The target, a UPF0175 family protein from Cyanophyceae: MSTETITLEVSQDMLAALKMGATDLGERIRLLAAIAFFQEKQLSLGKAAELAGLNRLTFMDLLAQRGIVVFDYDKLAPTTDLAGIAELVDRD

The starting design, a 64-residue minibinder: SKAIEKVLIEIYYILENNILTEEQLEFYFISLKAIFYKNKIKPDSKLGKMIAFLLEIIEKKLAQ

Here is the predicted structure of the unmutated complex.
């Protein structure tokens, strides 16, 4: 598998403002990017979890904690209670 | 609470009576967890135990 490395430089002032170390910031950036790409439908859930460096179940739990439940009615057609679920988990 | 129970029972019916895709299983897993967190459901409550049971079913299906 071919890989590419992306490097970000962050000032010490920025790390102090965020109250985190560079390694922790890198992990946070990966997670936030993974979530954004998943929400934008650019990555499947499995690929987004891979980008975040998390197993699938852990990534799904994080999405749920953030209230991120993506409804794609065309792909989820077997359930008739999507509206009921939406009322219980989401506030537009 | 009755609305939540009704939704959980319907999810159980769907899981038992359909062959679901991986994406569908992921949706129900995320939805159950979101219901759990948003409604502050206690793990040892009736609803909490129902959710845990459904999550176990989904996890087993995803492991296949």
């Amino acid at each position: 598998m071919s890989t590419e490395t992306i490097t970000l430089e962050v000032s010490q002032d920025m790390l102090a403002a965020l109250k985190m170390g560079a390694t922790d910031l890198g992990e946070r950036i990966r997670l936030l990017a993974a979530i954004a790409f998943f929400q934008e439908k650019q990555l499947s859930l499995g690929k987004a979890a891979e980008l975040a460096g998390l197993n699938r179940l852990t990534f799904m739990d994080l999405l749920a904690q953030r209230g991120i439940v993506v409804f794609d009615y065309d792909k989820l057609a077997p359930t008739t209670d999507l509206a009921g679920i939406a009322e219980l988990v989401d506030r537009d | 609470s009755k609305a939540i129970e009704k939704v959980l029972i319907e999810i159980y019916y769907i899981l038992e009576n359909n062959i679901l895709t991986e994406e569908q299983l992921e949706f129900y897993f995320i939805s159950l967890k979101a219901i759990f967190y948003k409604n502050k459901i206690k793990p040892d409550s009736k609803l909490g135990k129902m959710i845990a049971f459904l999550l176990e079913i989904i996890e087993k299906k995803l492991a296949q």

The binder had three helices. Helix 2 lay along a largely hydrophobic stretch of the target that included L57, M60, A64, V69, F71 and I85, with the charged R56 and D61 alongside. Helix 1 met target T79 and L88, and helix 3 reached target L57. All structures and outcomes here were computed from models of the interface, and none was measured. Mutations always refer to the binder, and each variant was compared with the working design, meaning the best one up to that point.

The first variant was A34V, at a helix 2 alanine that sat against target A64 and V89. Predicted binding was stronger, and this became the working design. Valine kept both contacts and added target G67 and V69, so its extra methyl groups probably filled space that alanine had left empty. Elsewhere, binder I11 and Y28 settled against target I85, and binder K38 hydrogen-bonded to the backbone of target V89.

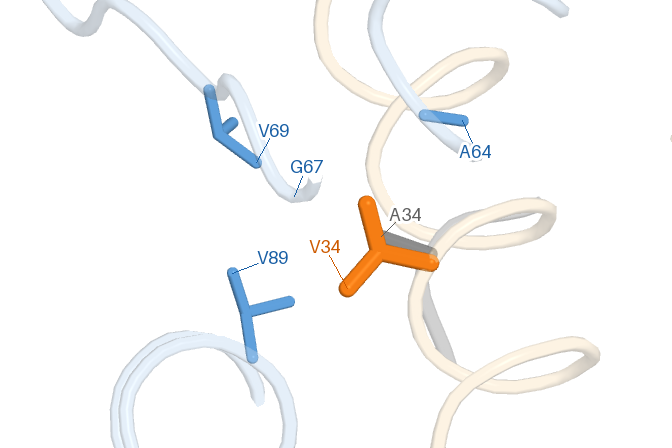
A34V, with the old side chain in gray, the new one in orange, and target A64, G67, V69 and V89 in blue. Here and below, any dashes link polar atoms that lie close in one sampled model; the discussion ignores those that don't recur across predictions.

F27S+Y37I replaced two aromatics on helix 2. F27 had nestled among target F71, L76, L82 and I85, while Y37 had hydrogen-bonded to target D61 and lain along A64 and Q65. Predicted binding was far weaker. Serine traded the whole hydrophobic cluster for a hydrogen bond to the backbone of target V70, and isoleucine kept A64 and Q65 but lost D61. Emptying the cluster seems the likelier cost, although this pair did not separate the two effects.

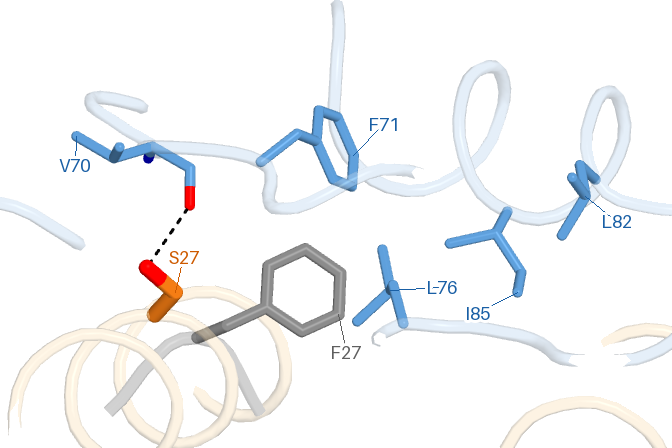
F27S beside target V70, F71, L76, L82 and I85.

E23Q+K33Q neutralized two charges on helix 2, where E23 had only grazed target K75 and K33 had formed a salt bridge with target D61 and touched A64. The variant came out far behind in the prediction. Q23 brushed target L76, Q33 held D61 through a neutral hydrogen bond, and binder Y37 lost its packing against D61. Giving up the charge pair may have mattered, but E23Q could share the blame.

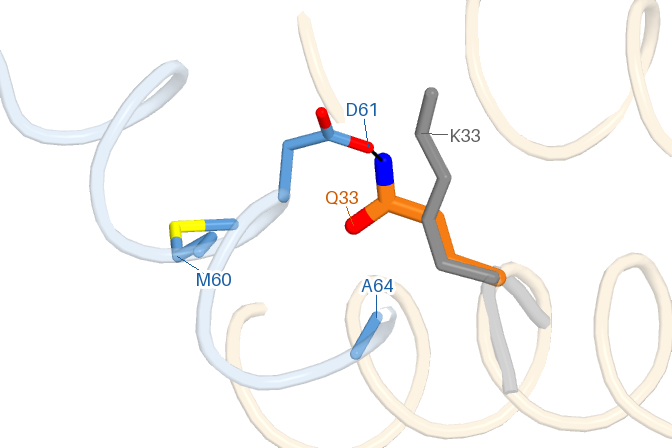
K33Q with target M60, D61 and A64.

In I11M+V34F, the helix 1 isoleucine had rested on target I85, and the valine on target A64, G67, V69 and V89. Predicted binding was reduced. Methionine still reached I85, but phenylalanine lost A64, and binder N39 lost a hydrogen bond to target R91. The ring may have been too bulky to sit where valine had, though the methionine's part is unknown.

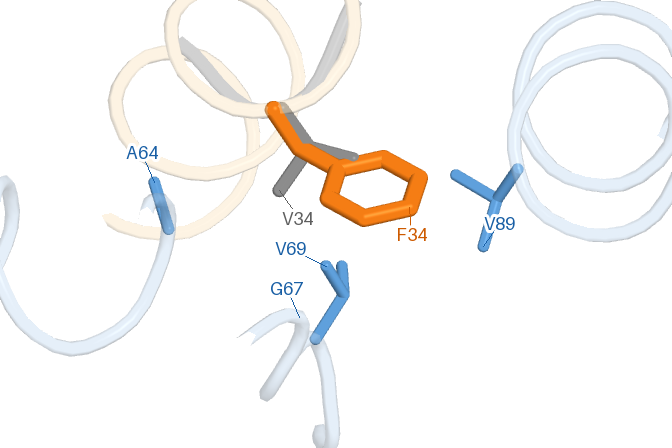
V34F among target A64, G67, V69 and V89.

F29A removed a helix 2 ring that had covered target L57 and M60. Predicted binding was much weaker. Alanine made only marginal contact with M60, and its neighbors loosened too: binder E26 came off M60 and binder F27 came off target I85. This patch apparently needed a large side chain to bury it, which may also have steadied the surrounding helix.

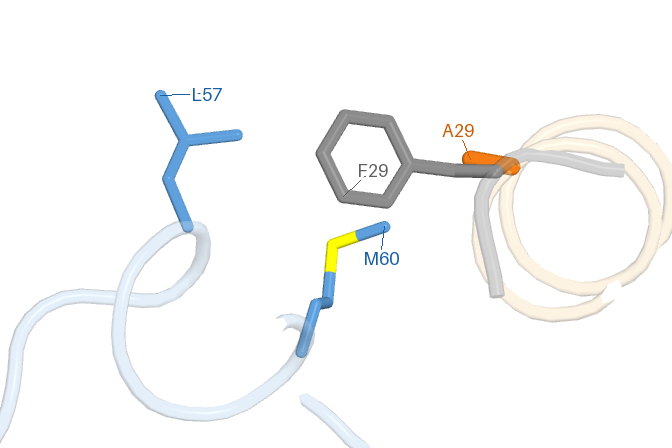
F29A next to target L57 and M60.

I30E+Y37F put a carboxylate on helix 2 where isoleucine had contacted target M60, A64 and V69, and removed the tyrosine hydroxyl that had bonded to target D61. This pair fell far behind in the prediction. The binder could not be placed reliably, so there were no new contacts to interpret. A plausible cause is the cost of stripping water from a charge on a nonpolar surface, although I30E was not tested alone.

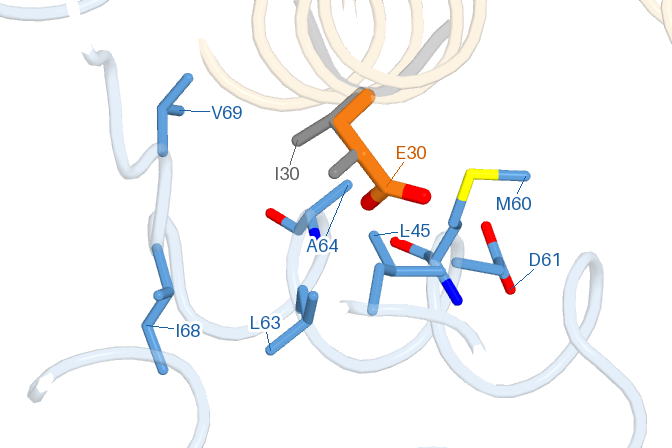
I30E laid onto the earlier design's pose, with target residues including M60, L63, A64 and V69.

L20F enlarged a binder loop residue that had no consistent contact with the target. Predicted binding was essentially unchanged, and the working design kept its leucine. Phenylalanine found no lasting partner either, so the added hydrophobic surface presumably had nothing to bury itself against.

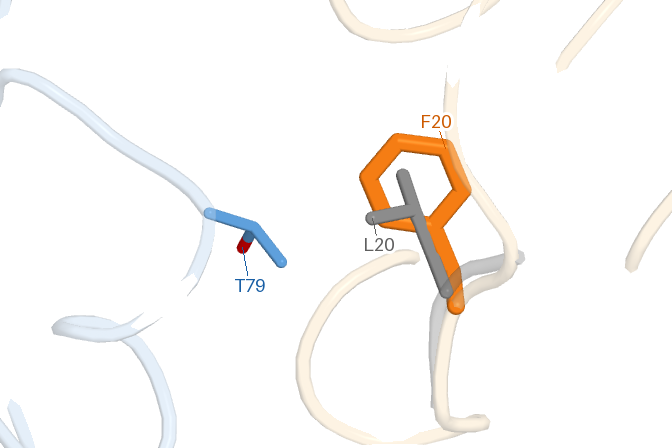
L20F and target T79.

A3K placed a lysine near the start of helix 1, where alanine had just skimmed target L88. Predicted binding improved, and the working design became A3K+A34V. The lysine also only skimmed L88, so its own contacts did not explain the gain. Farther away, binder E23 met target K75 and binder I30 met target L63, while binder K33 lost packing against target D61. Longer-range attraction to the acidic end of the target is one possible reason.

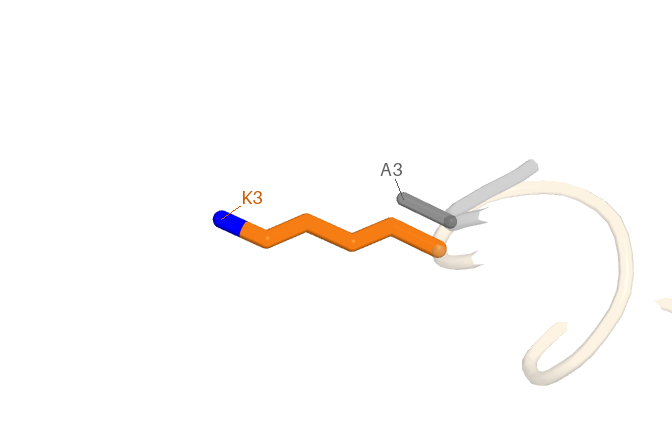
A3K, with no target residue close enough to be drawn.

V34W+Y37H changed the valine seated against target A64, G67, V69 and V89, along with the tyrosine beside target D61, A64 and Q65. Predicted binding was greatly reduced. Tryptophan retained only V69 and V89, and histidine kept the D61 hydrogen bond and Q65. Both lost A64, as did binder K33, which suggests that the large indole propped this part of the helix away from the target. The histidine may have contributed too.

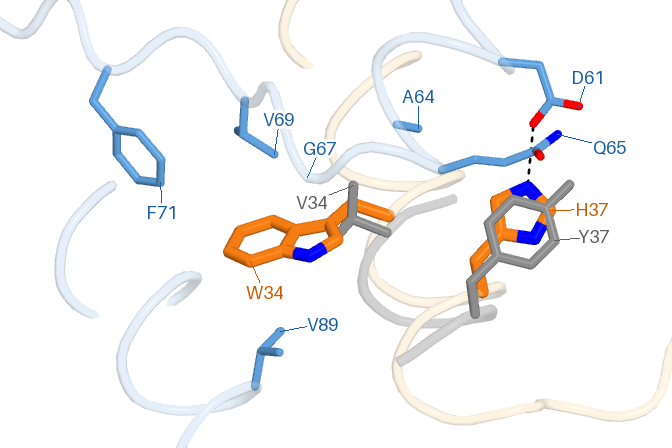
V34W+Y37H with target D61, A64, Q65, G67, V69, F71 and V89.

I4L+I30Y exchanged two isoleucines, the first on helix 1 against target L88 and the second against target M60, L63 and A64. The result was weaker predicted binding. Leucine hardly reached L88. Tyrosine kept A64 but left M60 and L63 for target V70 and F71, and hydrogen-bonded to the backbone of target I68. These new contacts seemingly did not repay the packing lost at one or both positions, or the loss of binder E22's salt bridge to target R56.

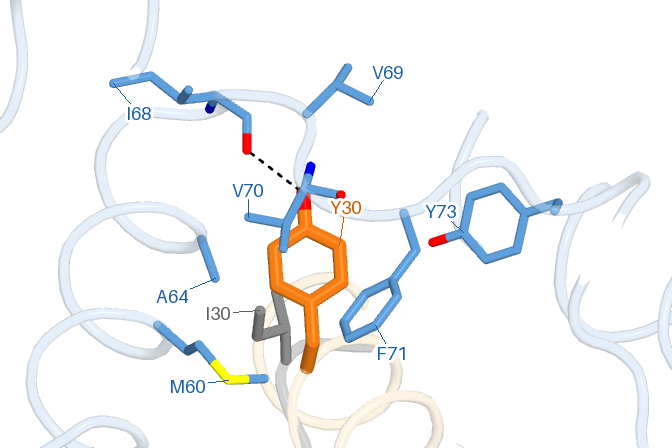
I30Y amid target M60, A64, I68, V69, V70, F71 and Y73.

I14M+L20I involved two residues near target T79: I14 on helix 1 had leaned on it, and L20 in the loop had grazed it. The variant came out behind in the prediction. Methionine only brushed target T80, and I20 had no stable contact. Helix 1 also repacked, with binder V7 moving from target G84 and L88 to D81 and I85, and binder I11 losing I85. That disturbance may explain the drop, but it cannot be assigned to either mutation.

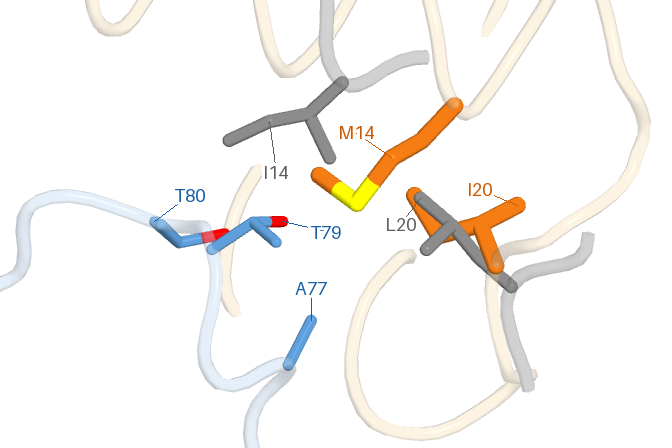
I14M+L20I near target A77, T79 and T80.

F27A cut back the ring that lay among target V69, F71, L76, L82 and I85. Predicted binding was sharply reduced. Alanine reached only F71, and a new contact between binder Y28 and target L76 evidently did not compensate. As a single mutation, this showed that the prediction depended on F27 itself, probably because one ring buried so much of the target's hydrophobic surface.

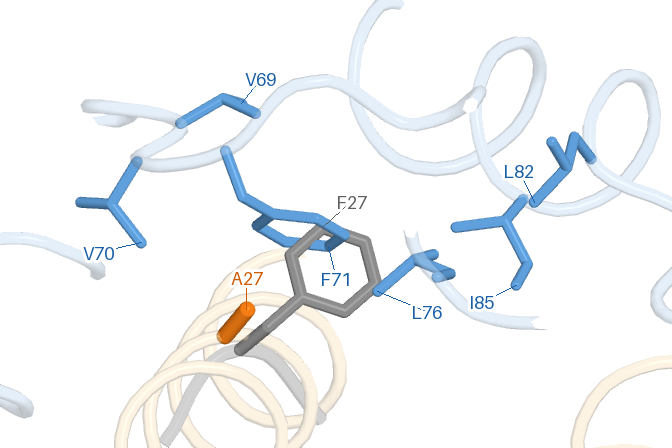
F27A with target V69, V70, F71, L76, L82 and I85.

V34Y introduced a phenol ring in place of the valine touching target A64, G67, V69 and V89. Predicted binding was weaker. Tyrosine lost A64, just as phenylalanine and tryptophan had, and binder K38 lost its hydrogen bonds to the backbone of target V89 and R91. With no second mutation involved, this supported the idea of a shallow recess, roomy enough for valine but awkward for a ring.

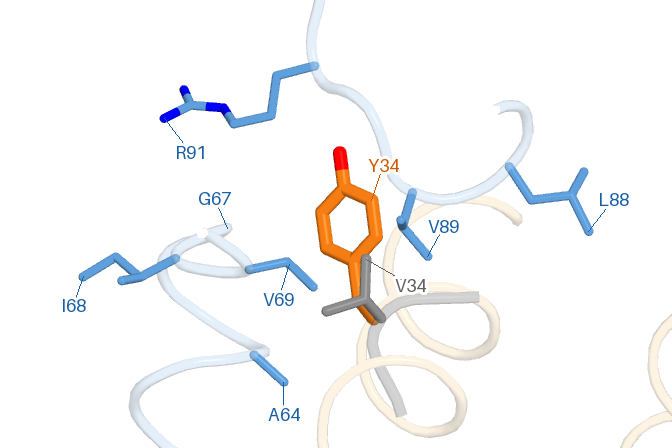
V34Y beside target residues including A64, G67, V69, V89 and R91.

F27L swapped aromatic for aliphatic at the position facing target V69, F71, L76, L82 and I85. It came out far behind in the prediction. Leucine made only glancing contact with target V70, K75 and L76. Hydrophobicity alone was apparently not enough, and spanning this cluster probably took the reach and flat face of the phenyl ring.

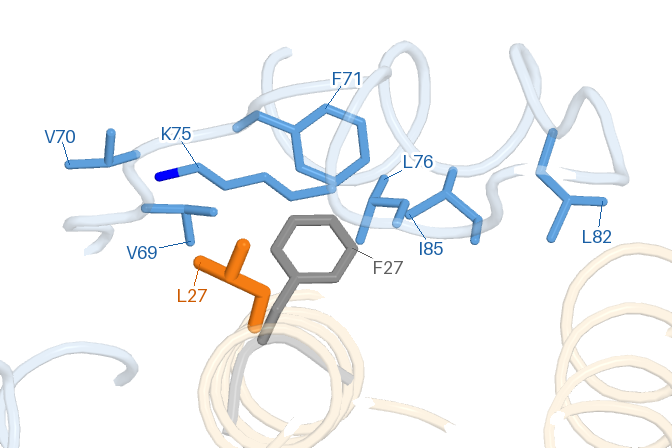
F27L with target V69, V70, F71, K75, L76, L82 and I85.

E22W replaced a glutamate early in helix 2 that had been salt-bridged to target R56. Predicted binding became far weaker. Tryptophan lay against R56, but the charge pair was gone, binder E26 lost its packing on that arginine, and binder E23 left target K75. An indole can interact well with arginine, yet here it seems to have been a poor substitute for a negative charge.

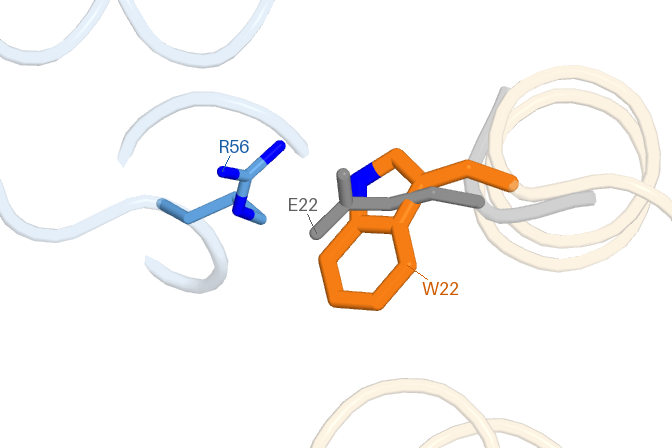
E22W and target R56.

T21D added a charge in the loop before helix 2, where threonine had lightly touched target K75. Predicted binding was reduced. Aspartate formed no lasting contact with that lysine or any other target residue, while binder E23 lost K75 and binder I30 lost target L63. A subtle shift at the start of the helix is possible, but the contacts gave no clear cause.

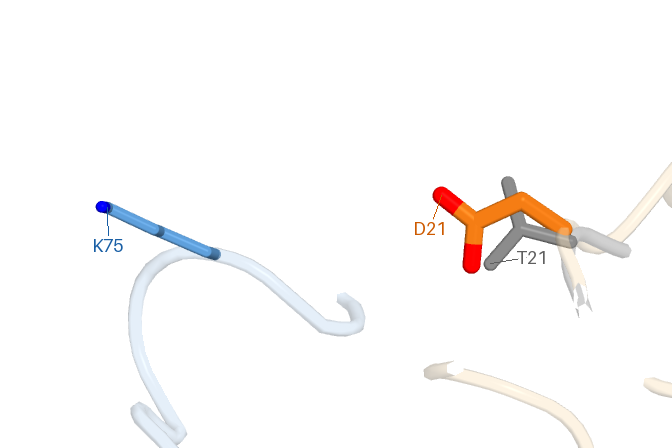
T21D and target K75.

Y37M substituted a flexible, nonpolar side chain for the tyrosine that hydrogen-bonded to target D61 and rested on A64 and Q65. The prediction was about level, so tyrosine stayed. Methionine preserved the A64 and Q65 packing without the hydrogen bond, while binder N39 gained a bond to the target backbone and binder K38 lost one. The tyrosine's bond to D61 therefore looked dispensable, which hints that the earlier pairs involving Y37 suffered mostly from their other mutation.

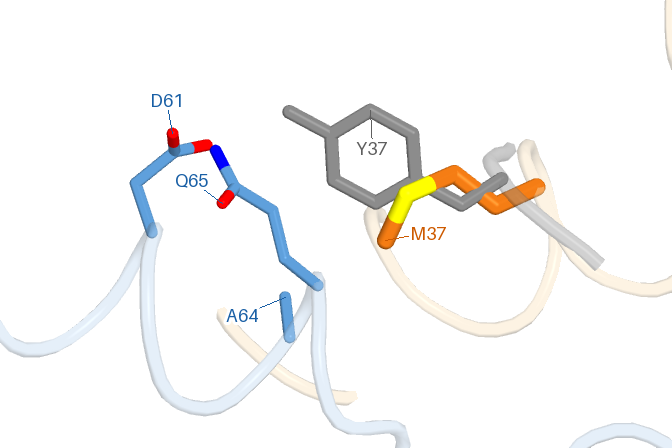
Y37M alongside target D61, A64 and Q65.

Y13D+F29W combined a change at a helix 1 tyrosine that had no regular target contact with a larger ring at the position covering target L57 and M60. Predicted binding was stronger, and both mutations entered the working design. D13 remained out of contact, whereas W29 kept L57 and M60 and extended to target D61, although binder I30 lost target L63. Broader coverage by the indole is the likely explanation and fits the F29A result, but an effect of Y13D cannot be excluded.

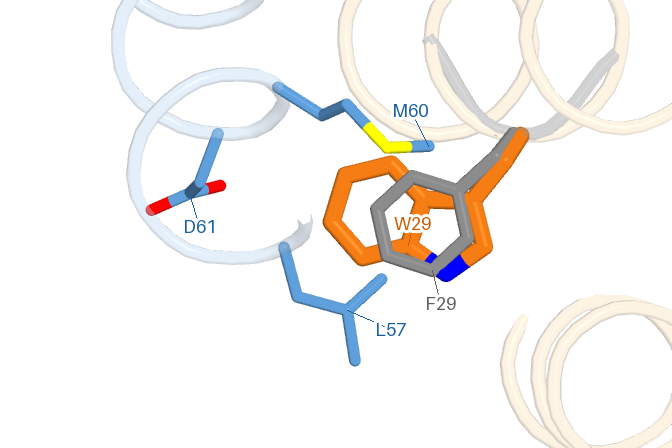
F29W against target L57, M60 and D61.

The best design overall was A3K+Y13D+F29W+A34V, with far stronger predicted binding than the start: SKKIEKVLIEIYDILENNILTEEQLEFYWISLKVIFYKNKIKPDSKLGKMIAFLLEIIEKKLAQ

In its confidently modelled interface, binder K3 lay against target E87 and L88 and formed a salt bridge with E87, a pairing not seen when the lysine was introduced. Binder K38 also paired with target D92.

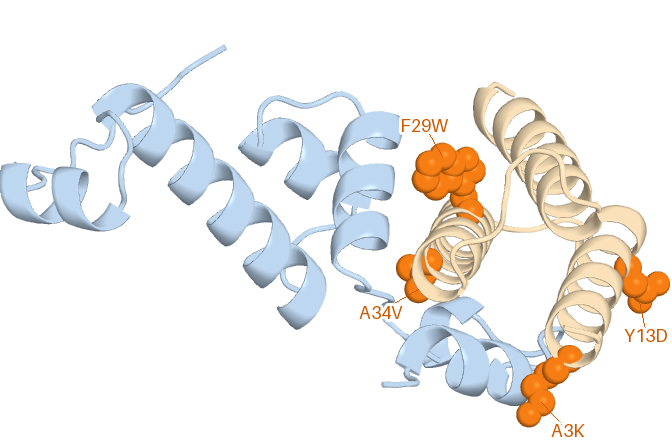
The whole final complex, with the target in pale blue, the binder in pale orange, and the side chains that differ from the start as orange spheres.

For this target, the predictions favored a binder with a closely fitted hydrophobic face on helix 2. That meant phenylalanine at 27 for the cluster around target F71, L76 and I85, a large aromatic at 29 over target L57 and M60, and a compact valine at 34 between target A64 and V89. Isoleucine remained the choice at 30, though its replacements were tested only in pairs, and 37 accepted either tyrosine or methionine. Around that face, the predictions favored complementary charges: glutamate at 22 for target R56, lysine at 3 near target E87 and, less certainly, lysine at 33 for target D61. They disfavored smaller side chains at 27 or 29, rings at 34, aspartate at 21, trading the charge at 22 for bulk, and probably burying a charge at 30.